# A minibinder on the helical face of a MarR regulator

The surface covered by this 80-residue minibinder was mostly helical and rich in arginine, with a patch of serine, valine and leucine alongside. It belonged to a MarR family transcriptional regulator from Alphaproteobacteria.

Target sequence: MSKRLSDSVPGLNAAFTFELSTAGRKMRRLFDGVVREHGLTLSRARALLLLSGHRTWTQAELADALDVEPPSVVRLLDGLERQGMISRSAVEGDRRAKHIELTEPARVQIGHMEEISATVRSRLLEGIDPEDLKIALAVLRQVVSNAEAARSDDADLTAPPADGKDHVRAQ

Starting binder: SQRYLNLMFELSLLFDKLEELLQFGPDTDFEQAKRVLSKILSTIRQIDEIGGYEEAKPFIEEDMEYAIKLAKEAIEAARQ

Structure prediction before any mutation:
Amino acid sequence: MSKRLSDSVPGLNAAFTFELSTAGRKMRRLFDGVVREHGLTLSRARALLLLSGHRTWTQAELADALDVEPPSVVRLLDGLERQGMISRSAVEGDRRAKHIELTEPARVQIGHMEEISATVRSRLLEGIDPEDLKIALAVLRQVVSNAEAARSDDADLTAPPADGKDHVRAQ
Amino acid sequence: SQRYLNLMFELSLLFDKLEELLQFGPDTDFEQAKRVLSKILSTIRQIDEIGGYEEAKPFIEEDMEYAIKLAKEAIEAARQ
């Protein structure tokens, strides 16, 4: 079934995007199960991992990185602060911006999550030829780039096609 | 057939969004989650209207079962 679908360009495109969506959801479900065993929600774990990098973050930057609406990130950060995992401080010269910093308890928790994440990734990628993985990575990077370009050109995607009725519905 | 594939893809994206929202646990925006669920149900009805429900049913049931599990956990966590 899927092998025949992948033998043409339109069929390959459909198969690829379906499998990409499926793989992403299955991976997220696996991570969610594991982080819950450590007393975290997936969203809190993802926020902590982002914050563990070598930069400081504002709330707005973190919301953008997590691709969530501002009320959701506010709730998330309030929860992390109540757990003692982060602190927030004002940015000099901007009363509305706050830097988000990890506490020492959070850094310990992040170390454990990073070890688990590495194990989960190793299990997910088991049996894949490294050369195939390199090719897939390049493809995925191009897909991400194309999606970002398409978002910038949103009007083109939402415009009705000039002959849509005859071409689309005829199959 | 093309309308069925388009509806199934839309449904997949909606379940993805619902799961993402519910994985906030105690931090879940339940009003937004309800709105997404409403769109899911509308999309399922459209699939049924074109005769696709029996084919879609195993996928819908798997995704809905997982979403219900997440919702129960999120609701319980929010009560803590």

Every structure was computed, and every outcome came from comparing predicted interfaces, not from measurement. Each trial mutated the best design so far.

## The arginine-rich helix and the neighbouring patch

In trial 1, adding Glu19Arg to the binder was predicted to make binding far weaker. Glu19, on the binder's first helix, had formed salt bridges with target Arg25, Arg28 and Arg29. The variant could not be placed reliably, probably because repulsion had replaced attraction.

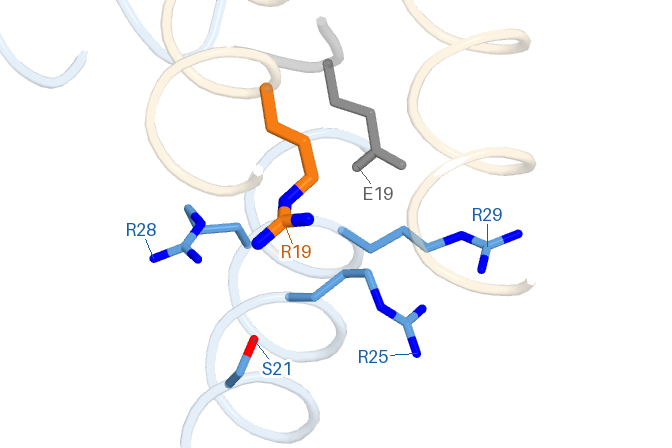
Glu19Arg beside target Arg25, Arg28 and Arg29, with the old side chain gray, the new one orange and target residues blue. The close-ups each come from a single predicted structure, whose polar contacts are dashed; the text counts only contacts that most of the models share.

For the Phe24Met variant in trial 2, predicted affinity stayed about level, and the mutation was not kept. On the binder's first helix, Phe24 had rested against target Ser43, Val68, Ser72 and Leu76; methionine retained only Ser43. Gains elsewhere, including a backbone hydrogen bond between binder Asp27 and target Arg75, may have compensated.

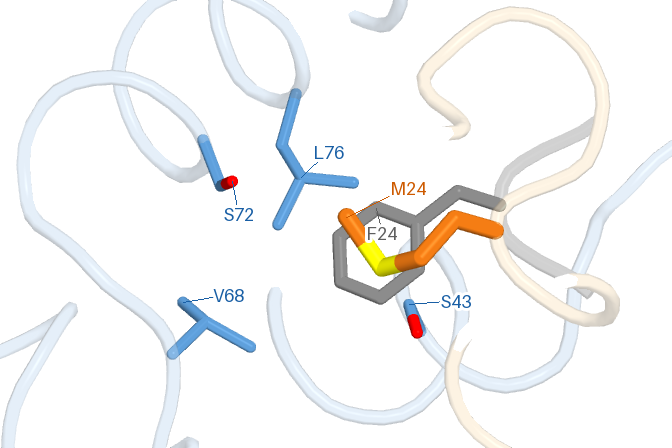
Phe24Met with target Ser43, Val68, Ser72 and Leu76.

When trial 3 put Phe15Trp, Gly25Tyr and Tyr66Phe into the binder, modelled affinity fell. The tryptophan settled against target Arg25, and the new loop tyrosine against target Arg36 and Thr41. On the binder's third helix, however, Phe66 lacked tyrosine's hydroxyl and lost the hydrogen bond to target Asp32. That loss may have contributed, though no mutation was tested alone.

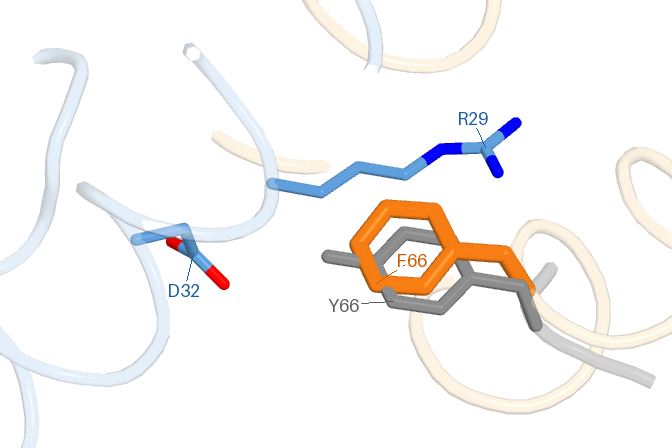
Tyr66Phe beside target Arg29 and Asp32.

Introducing Glu62Asp in trial 4 was expected to leave binding about the same. The shorter acid on the binder's third helix kept its salt bridges to target Lys26 and Arg29, suggesting that charge mattered more than reach. The starting design remained the best design so far.

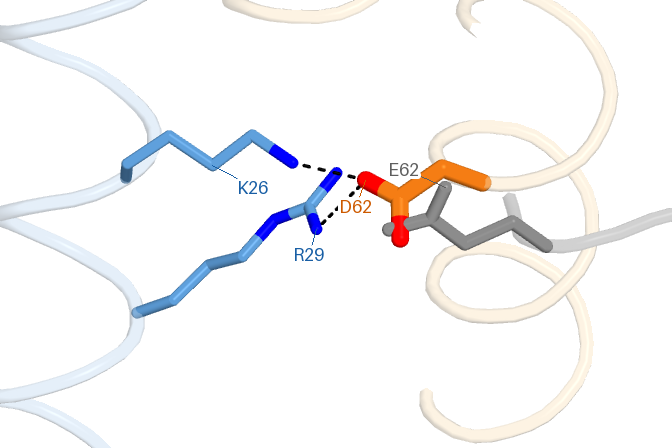
Glu62Asp with target Lys26 and Arg29.

Adding Phe24Tyr, Leu70Arg and Glu73Lys in trial 5 made predicted binding weaker. No dependable arrangement emerged, so explanations were tentative. Tyrosine brought a hydroxyl to a partly nonpolar patch, lysine removed the acid paired with target Arg36, and arginine added positive charge nearby.

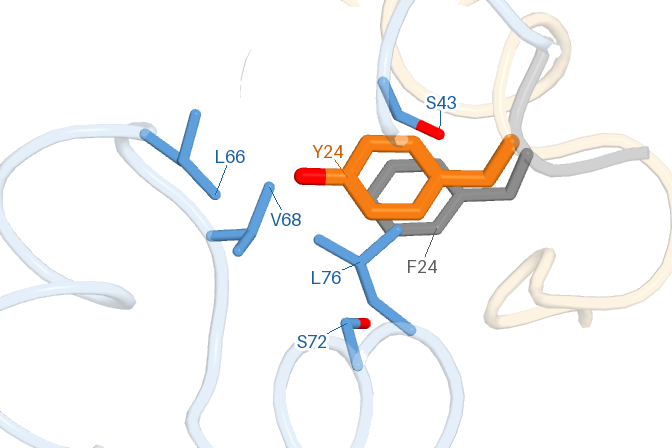
Phe24Tyr among target Ser43, Leu66, Val68, Ser72 and Leu76.

For trial 6, combining Asp16Pro, Phe24Tyr and Glu62Arg, computed affinity fell sharply, and the binder's position was uncertain. Binder Asp16 had paired with target Arg28, and binder Glu62 with target Lys26 and Arg29. Both acids were now gone, and proline may also have distorted the first helix.

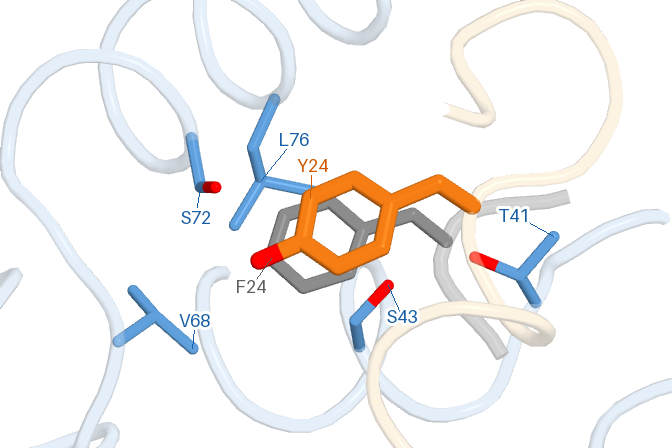
Phe24Tyr with target Thr41, Ser43, Val68, Ser72 and Leu76.

## Around target Arg28, Asp32 and Ser43

When Gln23Met, Asp63Arg and Glu73Arg went into the binder in trial 7, predicted affinity rose greatly. On the first helix, Met23 gave up glutamine's hydrogen bond to target Arg28 and lay against target Arg28, Arg29 and Asp32, plausibly suiting their hydrocarbon portions. On the third helix, Arg73 traded a salt bridge with target Arg36 for one with Asp32.

Elsewhere, binder Asp16 gained a hydrogen bond to target Ser21, and binder Glu20 a salt bridge to target Arg28. Yet binder Arg63 lost its predecessor's salt bridges, and both new arginines sat near positive charges, so the contacts explained the gain only partly. All three mutations were carried forward, with none individually credited.

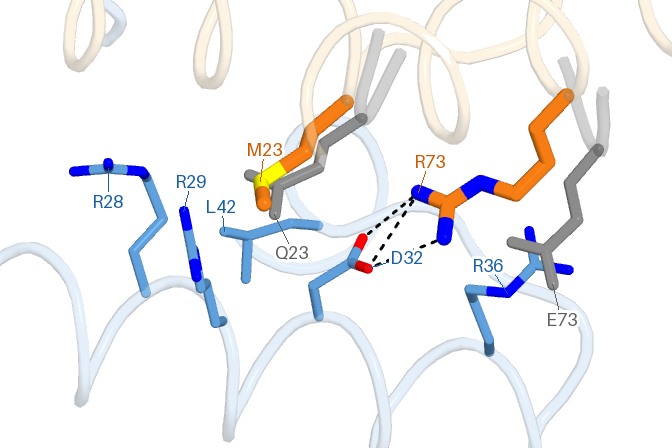
Gln23Met and Glu73Arg with target Arg28, Arg29, Asp32, Arg36 and Leu42.

Introducing Asp16Gln, Glu62Gln and Arg73Glu in trial 8 was predicted to lower binding greatly. The replaced residues had formed salt bridges with target Arg28, Arg29 and Asp32, respectively. Removing those pairings together may explain why no convincing complex appeared.

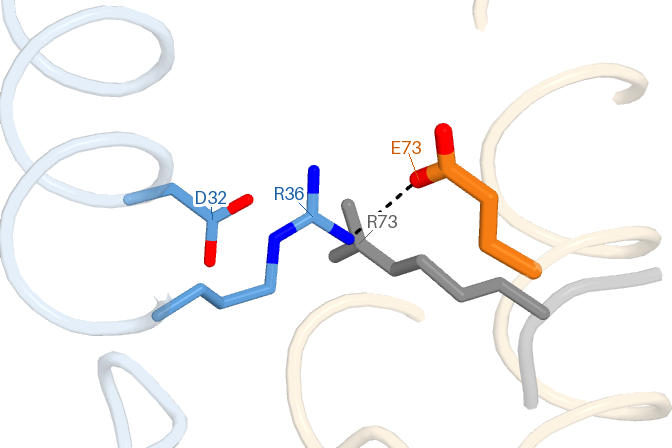
Arg73Glu beside target Asp32 and Arg36.

In trial 9, adding Phe24Val alone made modelled binding far weaker, with no reliable placement. The ring had touched target Ser43 and Val68. Valine is shorter and less comfortable in a helix than either phenylalanine or the methionine tolerated earlier, and either property could have mattered.

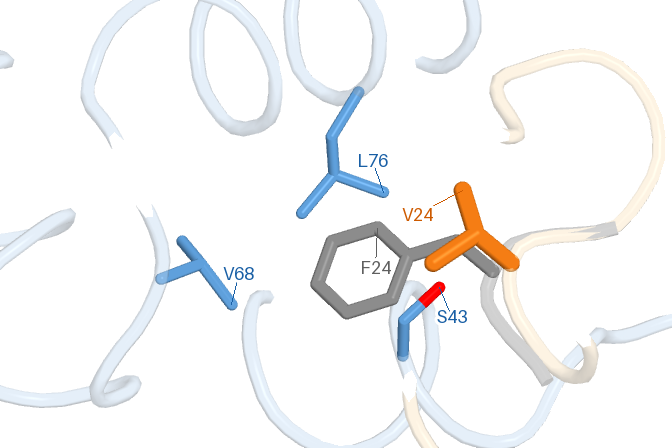
Phe24Val with target Ser43, Val68 and Leu76.

For the Glu20Ala, Met23Gln and Thr28Ile variant in trial 10, expected affinity dropped. Alanine lost the salt bridge to target Arg28, while glutamine still touched target Arg28 and Asp32 but no longer Arg29. Binder loop position 28 only grazed target Arg75 before and after, making the other two mutations likelier causes.

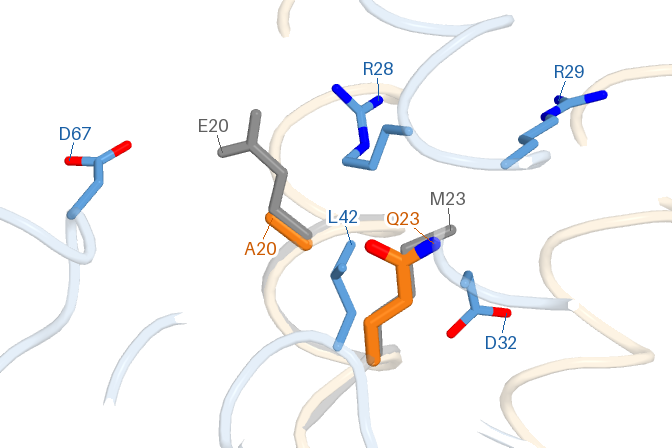
Met23Gln and Glu20Ala with target Arg28, Arg29, Asp32, Leu42 and Asp67.

When trial 11 brought in Leu5Ala, Met23Gln and Phe24Met, computed affinity declined. Binder position 5 had no consistent contact either way, glutamine regained its hydrogen bond to target Arg28, and methionine exchanged target Val68 for Ser72 and Leu76. Binder Lys17 also lost a salt bridge to target Asp67. Alongside trial 10, this hinted at a preference for Met23 without isolating it.

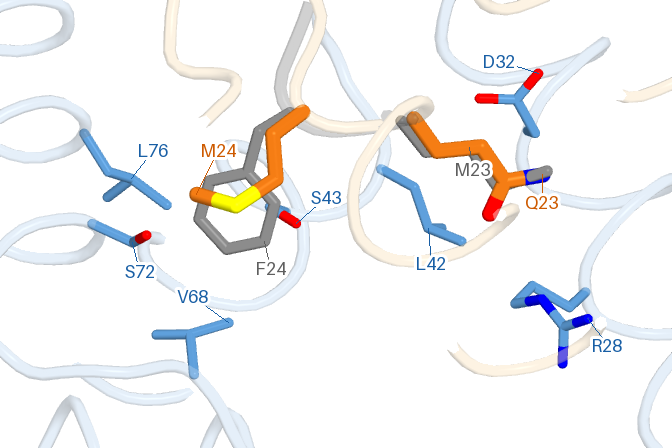
Met23Gln and Phe24Met with target Arg28, Asp32, Ser43, Val68, Ser72 and Leu76.

Introducing Asp16Ala, Glu20Tyr and Arg73Ala in trial 12 lowered predicted binding steeply and left no trustworthy placement. Both binder acids had paired with target Arg28, and the arginine with target Asp32, so lost charge pairing was a plausible cause.

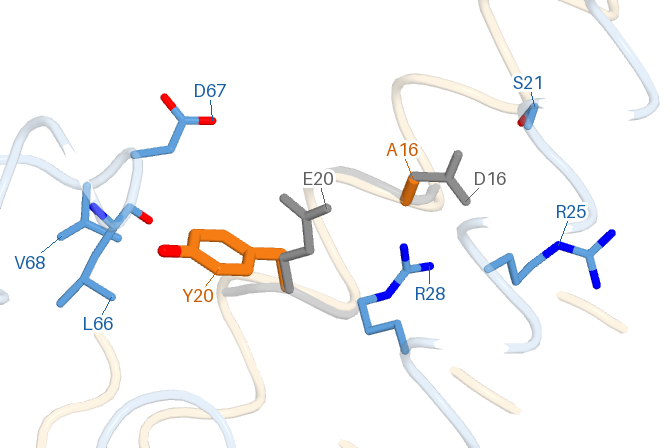
Asp16Ala and Glu20Tyr, laid onto the earlier design's pose, near target Ser21, Arg25, Arg28 and Asp67.

Adding Phe24Asn, Asp27Phe and Arg73Glu in trial 13 was expected to make binding much weaker. In the binder's loop, Asp27 had paired with target Arg44 and touched Arg75 and Leu76. That acid disappeared along with the ring at position 24 and the partner for target Asp32. With the resulting complex uncertain, any of these could have contributed.

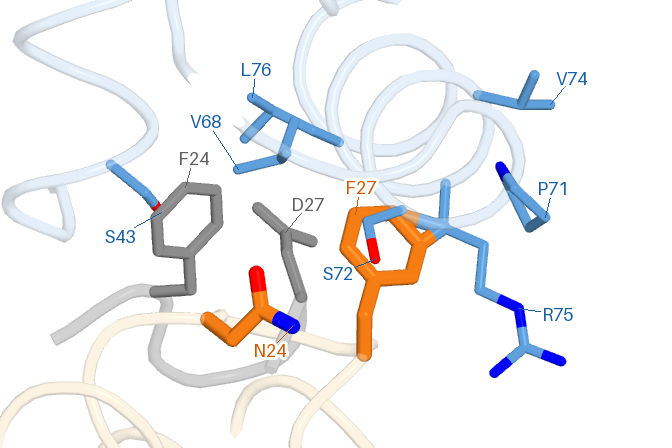
Asp27Phe and Phe24Asn with target Ser43, Val68, Arg75 and Leu76.

## Target Ser21 and the amino-terminal end

For the Asp16Asn variant in trial 14, predicted affinity rose, and it became the best design so far. Asparagine surrendered the salt bridge to target Arg28 but kept the hydrogen bond to target Ser21, added one to that serine's backbone, and leaned against target Arg25. Its amide can donate hydrogen bonds, which charged aspartate cannot, and this probably helped. Binder Glu19 also shifted a salt bridge from target Arg29 to Arg25. Thus the earlier losses involving position 16 need not have reflected its missing charge.

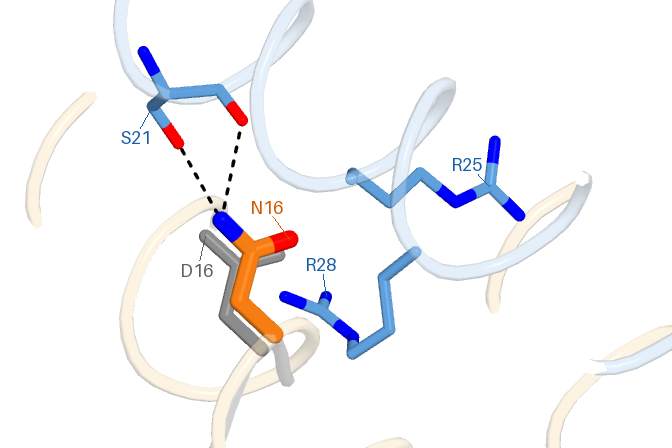
Asp16Asn with target Ser21, Arg25 and Arg28.

When Leu5Val entered the binder in trial 15, modelled affinity fell. By then, this leucine near the start of the first helix touched the target's own Leu5 and Ala14. Valine only brushed target Ala14, suggesting that it was too short for this nonpolar contact.

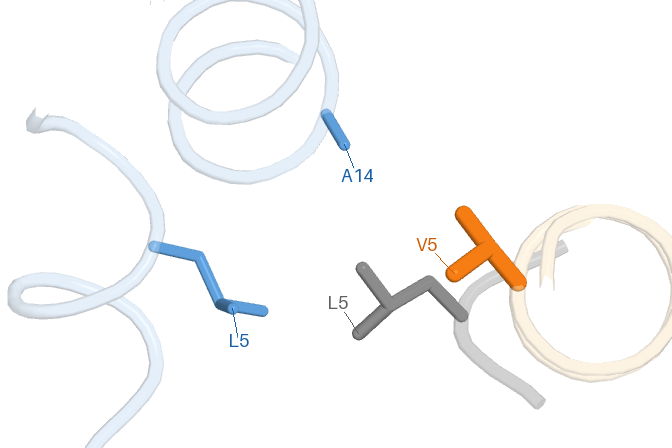
Leu5Val beside target Leu5 and Ala14.

## The whole interface

The best design overall came from trial 14. It carried Asp16Asn, Gln23Met, Asp63Arg and Glu73Arg, and was predicted to bind far better than the start.

Final binder: SQRYLNLMFELSLLFNKLEELLMFGPDTDFEQAKRVLSKILSTIRQIDEIGGYEEAKPFIEERMEYAIKLAKRAIEAARQ

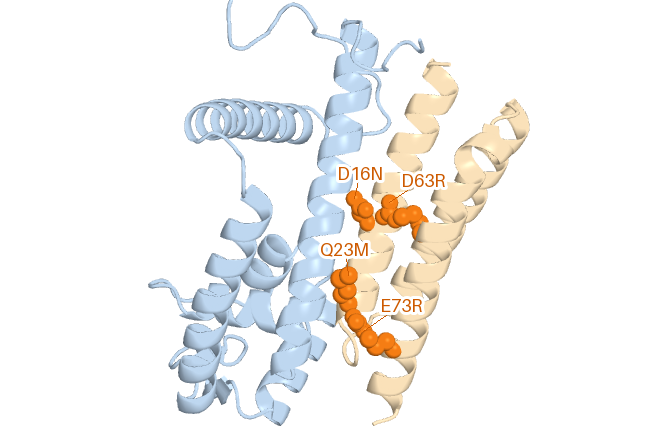
The final complex, with the target pale blue, the binder pale orange and side chains that differ from the start as orange spheres.

On the binder's first helix, single mutations showed that the predictions favored leucine's reach at position 5, asparagine's amide at 16, an acid over arginine at 19, and a large nonpolar side chain at 24. On the third helix, either acid served at 62. Combined mutations gave less certain support for acids at 20 and 27, tyrosine at 66, and Met23 together with Arg63 and Arg73.

The predictions argued against positive charge at binder position 19, valine at 5 or 24, and removing several salt bridges at once without supplying new contacts.